Researcher: The starting design is a 64-residue minibinder against the Clp R domain of Arabidopsis chloroplast chaperone ClpB3.

Target: TQQEFTEMAWQSIVSSPDVAKENKQQIVETEHLMKALLEQKNGLARRIFSKIGVDNTKVLEATEKFIQRQPKVYGDAAGSMLGRDLEALFQRARQFKKDLKDSYVSVEHLVLAFADDKRFGKQLFKDFQISERSLKSAIESIRGK

Starting design: MSRSRFREAFTILIRIKRNEDHKGDPEALREAYELAQKGVDTGDERYFIEAERILDEVERERRR

Here is the predicted structure of the unmutated complex.
Amino acid sequence: TQQEFTEMAWQSIVSSPDVAKENKQQIVETEHLMKALLEQKNGLARRIFSKIGVDNTKVLEATEKFIQRQPKVYGDAAGSMLGRDLEALFQRARQFKKDLKDSYVSVEHLVLAFADDKRFGKQLFKDFQISERSLKSAIESIRGK
Amino acid sequence: MSRSRFREAFTILIRIKRNEDHKGDPEALREAYELAQKGVDTGDERYFIEAERILDEVERERRR
Repeated sequence: TQQEFTEMAWQSIVSSPDVAKENKQQIVETEHLMKALLEQKNGLARRIFSKIGVDNTKVLEATEKFIQRQPKVYGDAAGSMLGRDLEALFQRARQFKKDLKDSYVSVEHLVLAFADDKRFGKQLFKDFQISERSLKSAIESIRGK
Repeated sequence: MSRSRFREAFTILIRIKRNEDHKGDPEALREAYELAQKGVDTGDERYFIEAERILDEVERERRR
């Protein structure tokens, strides 16, 4: 009866290959997941960044710029491989779920997992002055309202 | 264990999307998707095995 992921977390995961495919990129990576999260209507990622005081439009713009710098492929190869950094991100998100004693891997855990993503998320968060501490504080605020 | 099952599920999702691009049977692909989700949720790899069987059939039918 236990689910691994919340519905919104699962939807972002399922959407990330589509983002890579739309950008003609073979490897589905952490930047594609961030875009999928930021595109969720009324999504928790946007709410977390807003609580911190970060402009979601600017975060999305930065994410899209990073995506545009990645190599492109033609045909069926687009969105065809799970990237090593994305896989590592999912493992960190699971660990956050365990550490916080939550029942499901959720959007909060996925966002937290970007803080140590050496491929993309770490530099993104540095550029926007987003820290793991500020993320956890925003998440607590949203949960405790 | 559960870590390798996520990679397996993601691989199945990618296969589903590729078959969607090549006009694979949409009902079969929806079933494969639901099975992949169940495999993730339950940790029971038998759901992944069945999803792969369905995808093998879809791909075989596309070549004909």

How does it sit?

Modeller: All structures and binding effects here are predicted, not measured. The binder's first helix lays Phe6, Phe10, Leu13 and Ile14 across a largely nonpolar target surface including Ile13, Val14, Pro17 and Leu82. Its Arg7, Lys17 and Asp21 form salt bridges with target Glu87, Asp18 and Lys21. The second helix covers the target's Trp10 and N-terminal loop.

Researcher: Does the first replacement, arginine 3 to serine, make a tighter or looser binder?

Modeller: Tighter, by prediction. This first-helix arginine only grazes target Gln91, whereas serine hydrogen-bonds to target Glu87, and binder Met1's backbone gains a hydrogen bond to target Arg94. A small side chain may fit better here. This becomes the current lead.

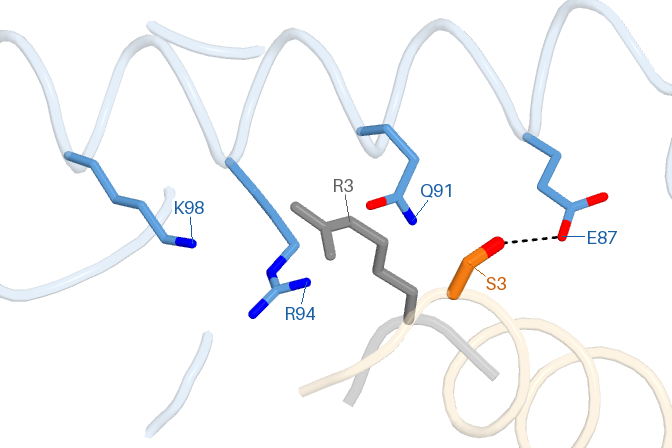
Arginine 3 to serine near target Glu87, Gln91 and Arg94, with the old side chain gray, the new orange and target residues blue. Throughout, dashed lines are the polar contacts of just the one model drawn; the text follows the consensus of the predictions, so the two can differ.

Researcher: Rate aspartate 41 to asparagine: helps, hurts or neutral?

Modeller: Neutral, as modelled. Both second-helix residues touch target Gln3 and hydrogen-bond to target Glu4's backbone, so the charge seems dispensable. Asparagine also reaches target Gln2, but is not adopted here.

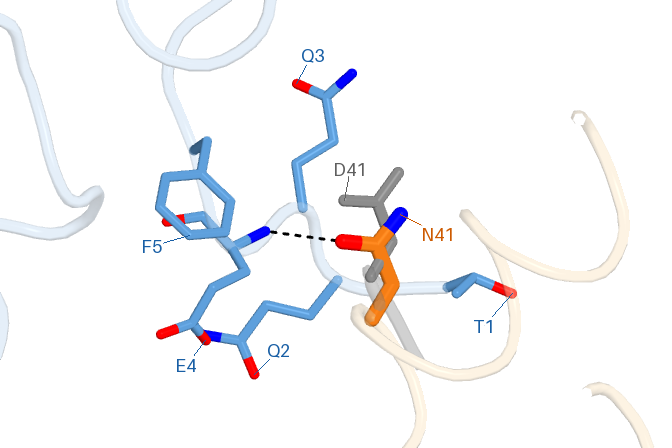
Aspartate 41 to asparagine beside target Gln2, Gln3 and Glu4.

Researcher: Does threonine 11 to tyrosine, with glutamate 34 to aspartate, weaken the interaction?

Modeller: No, the predicted interaction tightens, and both carry forward. Threonine has no lasting contact, while tyrosine extends from the first helix onto target Met81 and Leu82, hydrogen-bonding to the latter's backbone. Second-helix position 34 makes no steady contact either way, so tyrosine is the likelier cause, though not isolated.

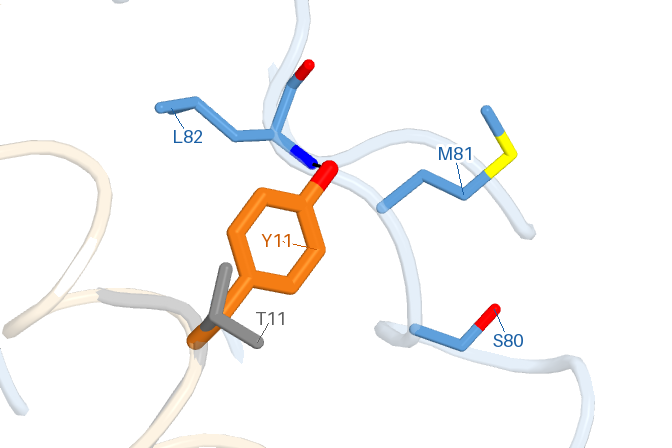
Threonine 11 to tyrosine beside target Ser80, Met81 and Leu82.

Researcher: Verdict on leucine 13 to valine, isoleucine 14 to leucine and valine 40 to leucine?

Modeller: Predicted neutral, so the current lead stays. Position 13 loses target Trp10, position 14 gains target Met81, and second-helix position 40 loses target Glu4. All remain nonpolar, which may preserve enough packing.

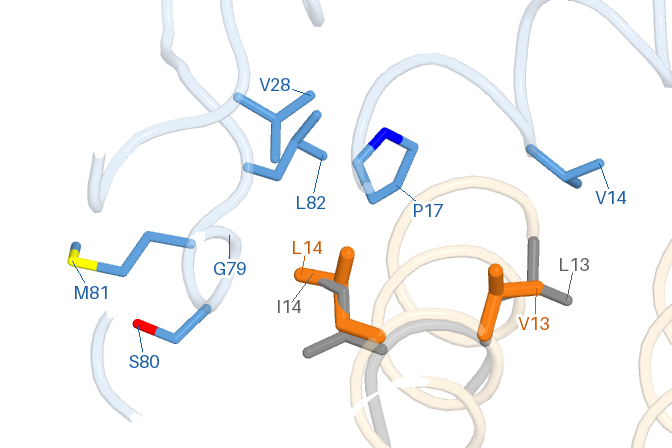
Isoleucine 14 to leucine and leucine 13 to valine near target Val14, Pro17 and Met81.

Researcher: Do serine 2 to aspartate, phenylalanine 6 to tyrosine and tyrosine 11 to valine impair binding?

Modeller: Yes, predicted binding is impaired, and none is kept. Aspartate, in the binder's opening loop, pairs with target Arg94. However, the more polar ring at 6 leaves target Ile13 and hydrogen-bonds to target Glu4, while valine loses target Met81 and Leu82. Either loss could outweigh the new salt bridge.

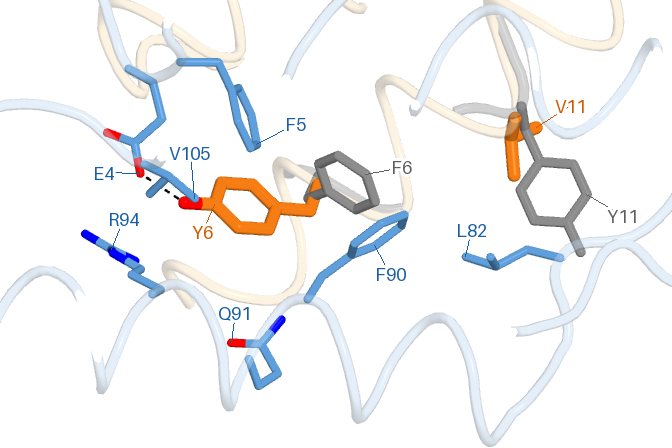
Phenylalanine 6 to tyrosine and tyrosine 11 to valine near target Glu4, Phe5, Leu82 and Phe90.

Researcher: Would arginine 30 to lysine, glutamine 37 to valine and aspartate 41 to asparagine be a step backward?

Modeller: No, a slight predicted step forward, and all three join the current lead. On the second helix, position 30 has no steady contact, and asparagine again adds target Gln2. Valine, like glutamine, rests against target Trp10. Its nonpolar surface may suit that ring better, but this trial cannot assign credit.

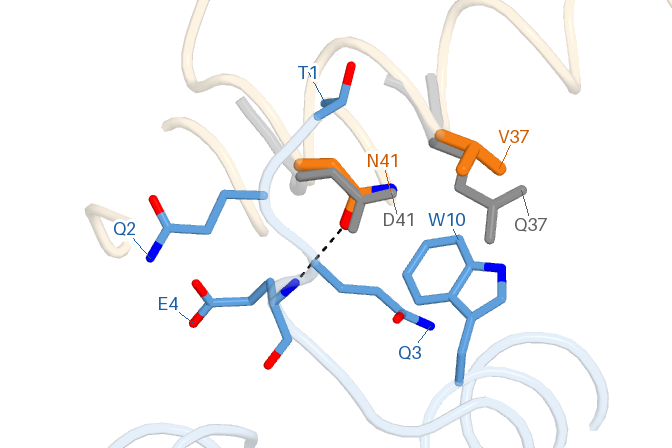
Aspartate 41 to asparagine and glutamine 37 to valine near target Gln2, Gln3 and Trp10.

Researcher: Relative to the current lead, is methionine 1 to aspartate with serine 3 to alanine tighter or looser?

Modeller: Neither; predicted affinity is similar, so both are dropped. Position 1 loses target Phe5 and Arg94. Alanine keeps a contact with target Gln91 but cannot hydrogen-bond to target Glu87, suggesting that bond is dispensable.

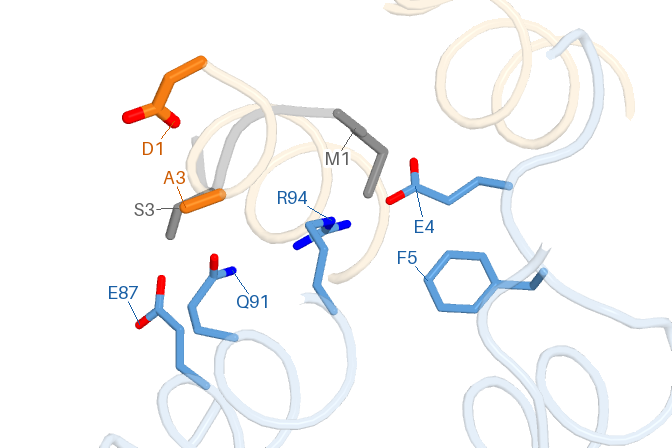
Serine 3 to alanine and methionine 1 to aspartate near target Phe5, Glu87 and Gln91.

Researcher: Does serine 3 to aspartate, with phenylalanine 10 to valine, help, hurt or neither?

Modeller: It hurts predicted binding greatly and is discarded. Phenylalanine spans target Ile13, Pro17, Val28 and Leu82; valine reaches only the last, probably leaving a hydrophobic hollow unfilled. Aspartate trades target Glu87 for a salt bridge with target Arg94 and may share the blame.

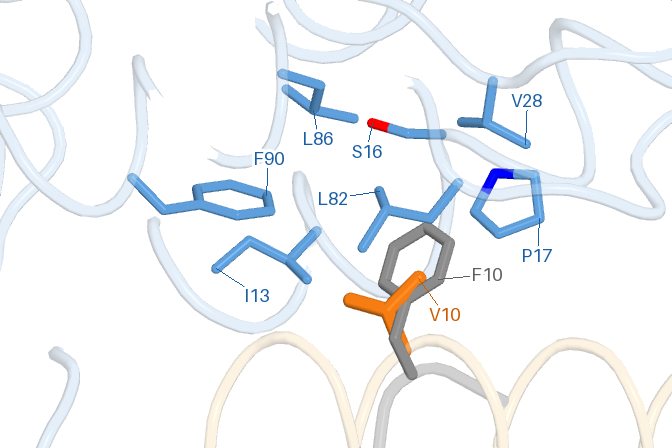
Phenylalanine 10 to valine among target Ile13, Pro17, Val28 and Leu82.

Researcher: Do isoleucine 14 to leucine and histidine 22 to leucine weaken the interaction?

Modeller: No, the modelled interaction is essentially unaffected, and the current lead stands. Binder Leu14 retains target Pro17 and Ser80 and adds Met81. Farther along the first helix, position 22 gives up its hydrogen bond to target Asp76.

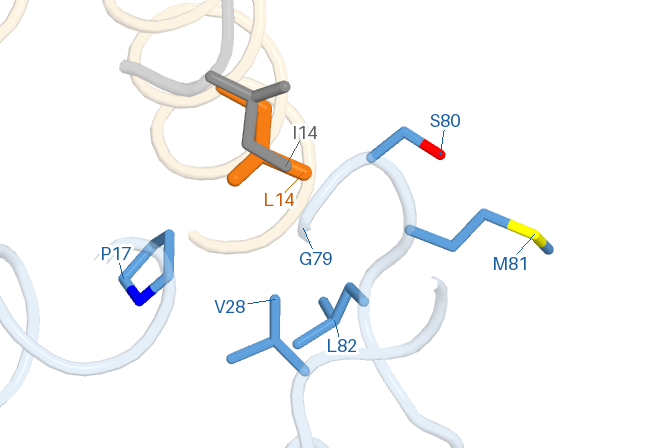
Isoleucine 14 to leucine beside target Pro17, Ser80 and Met81.

Researcher: Verdict on those same two replacements plus leucine 13 to valine?

Modeller: Neutral in the predictions, and not adopted. Positions 14 and 22 behave as before, while position 13 shifts from target Trp10 to Val14. A smaller nonpolar side chain seems tolerable there.

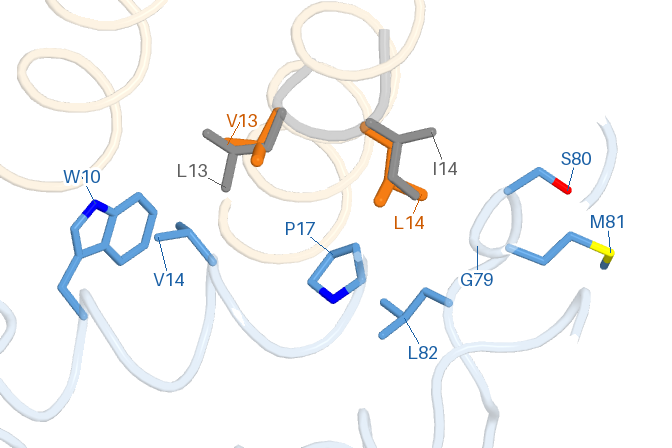
Isoleucine 14 to leucine and leucine 13 to valine near target Trp10, Val14 and Met81.

Researcher: Does aspartate 21 to glutamate impair binding?

Modeller: No, predicted binding is left intact; aspartate stays. The longer acid preserves the salt bridge to target Lys21, which may be what matters, although it nears the like-charged target Asp76 and binder His22 loses that partner.

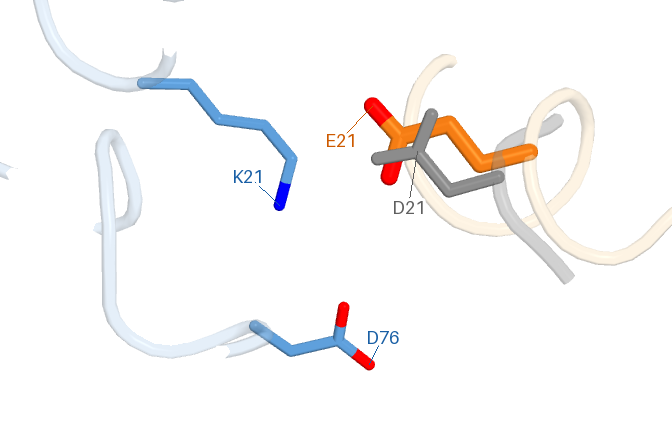
Aspartate 21 to glutamate near target Lys21 and Asp76.

Researcher: Would aspartate 21 to tyrosine with valine 40 to arginine be a step backward?

Modeller: Yes, predicted binding worsens sharply, and neither is kept. Tyrosine touches target Lys21 but cannot pair with its charge. Arginine puts a long, charged side chain against target Phe5 and Trp10, where nonpolar packing probably suits better. Either could be responsible.

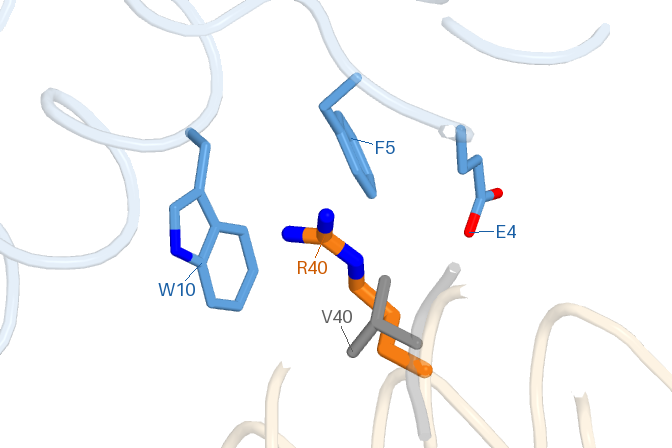
Valine 40 to arginine beside target Glu4, Phe5 and Trp10.

Researcher: Is leucine 13 to glutamine with tyrosine 33 to phenylalanine tighter or looser than the current lead?

Modeller: Far looser, by prediction, and discarded. The variant cannot be placed reliably, so its contacts are unknown. Both original residues meet target Trp10, leucine by packing and the second-helix tyrosine by a hydrogen bond. Making one polar and removing the other's hydroxyl may undo that hold.

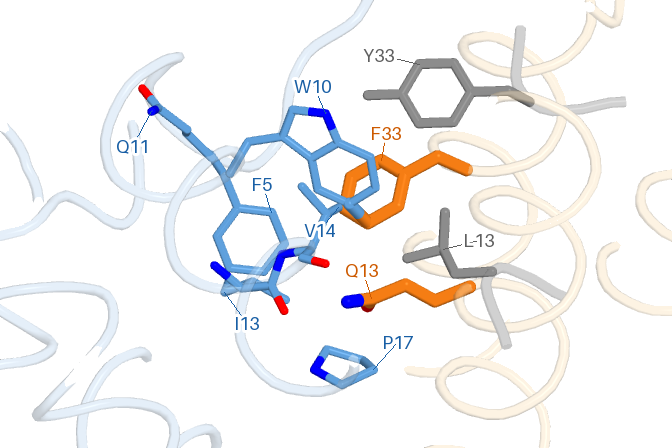
Leucine 13 to glutamine and tyrosine 33 to phenylalanine near target Trp10 and Val14.

Researcher: How do you rate methionine 1 to leucine, arginine 7 to tyrosine and asparagine 41 to leucine?

Modeller: They hurt predicted binding badly and are dropped. Without a trustworthy arrangement, only the old contacts offer clues. Tyrosine cannot reproduce arginine's salt bridge to target Glu87, and leucine at 41 may poorly suit the polar target Gln2 and Gln3.

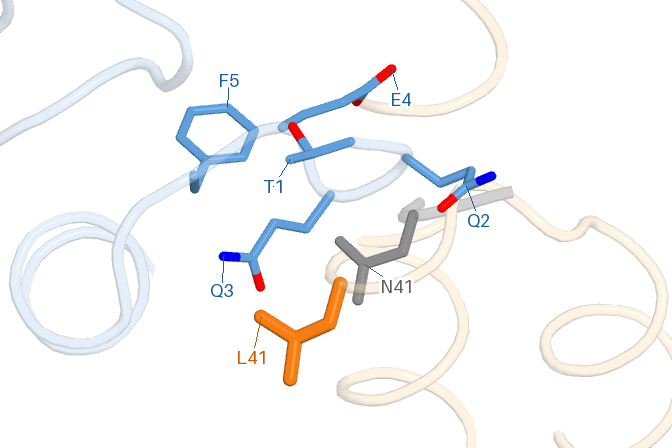
Asparagine 41 to leucine near target Gln2, Gln3 and Glu4.

Researcher: Do tyrosine 11 to asparagine and asparagine 41 to threonine weaken the interaction?

Modeller: Yes, the computed interaction weakens greatly, so the current lead stays. Binder Asn11 only brushes target Leu82, and Thr41 loses target Gln2 and Gln3. Both positions forfeit hydrogen bonds to the target's backbone, plausibly for lack of reach.

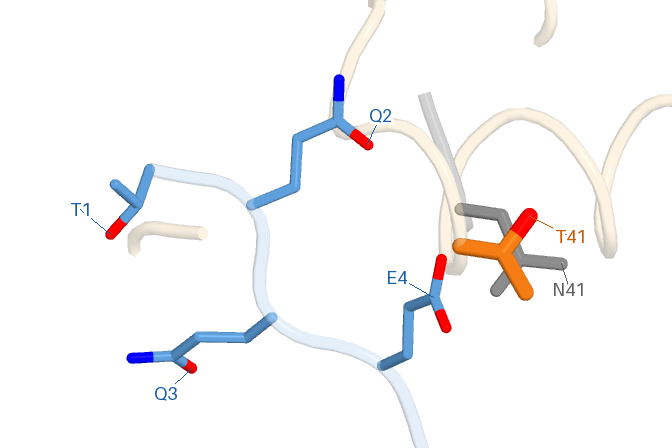
Asparagine 41 to threonine near target Gln2, Gln3 and Glu4.

Researcher: Verdict on serine 3 to alanine with tyrosine 11 to leucine?

Modeller: Detrimental, as predicted, and not kept. Alanine again loses target Glu87, which was tolerated earlier. That points toward leucine, which loses target Met81 and the backbone hydrogen bond and scarcely reaches target Leu82.

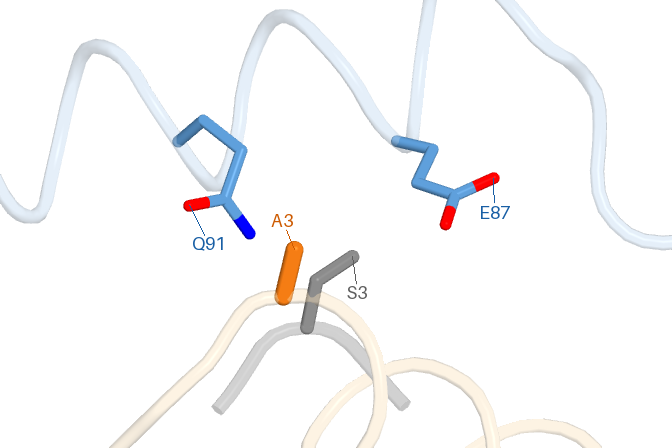
Serine 3 to alanine beside target Glu87 and Gln91.

Researcher: Do arginine 7 to lysine, arginine 18 to methionine and histidine 22 to glutamate impair binding?

Modeller: Yes, predicted binding is severely impaired, and none carries forward. Lysine keeps the salt bridge to target Glu87, but first-helix positions 18 and 22 both leave target Asp76, methionine settling against target Ser80. Binder Asp21 also loses its salt bridge, and binder Val40 its aromatic partners. A more negative surface facing that target aspartate may be the problem.

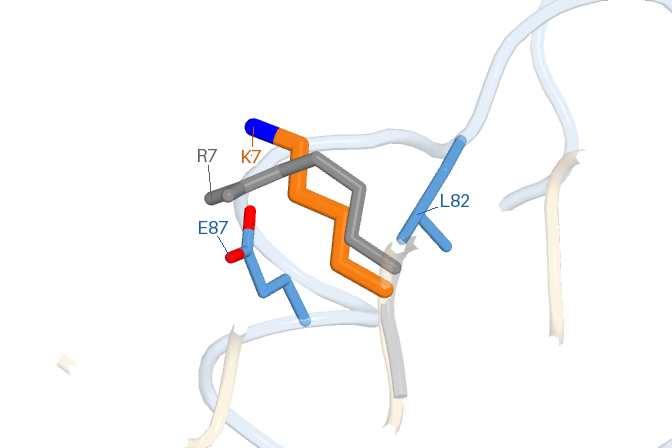
Arginine 7 to lysine beside target Leu82 and Glu87.

Researcher: Which design is best overall?

Modeller: The one carrying Ser3, Tyr11, Lys30, Asp34, Val37 and Asn41. It is predicted to bind far better than the start, with a confidently modelled interface.

Final design: MSSSRFREAFYILIRIKRNEDHKGDPEALKEAYDLAVKGVNTGDERYFIEAERILDEVERERRR

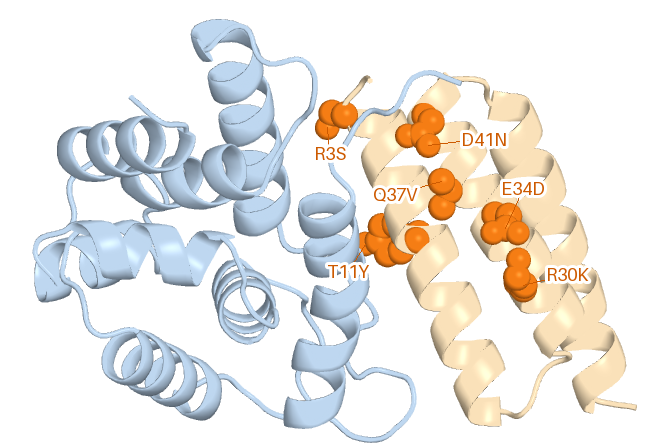
The final complex, with target pale blue, binder pale orange and side chains differing from the start as orange spheres.

Researcher: What does this target want from a binder?

Modeller: The predictions favor a nonpolar center, with phenylalanines at binder positions 6 and 10, aliphatic residues at 13 and 14, and tyrosine at 11 reaching target Leu82's backbone. Around target Trp10, they favor binder Tyr33 and nonpolar residues at 37 and 40. At the edges, they favor serine or alanine at 3, positive charges at 7 and 17, an acid at 21, and asparagine or aspartate at 41.

They disfavor shrinking 10 or 11, making 13 polar, charging 40, or adding negative charge around 18 and 22. Those warnings all come from combined replacements, so each remains an inference.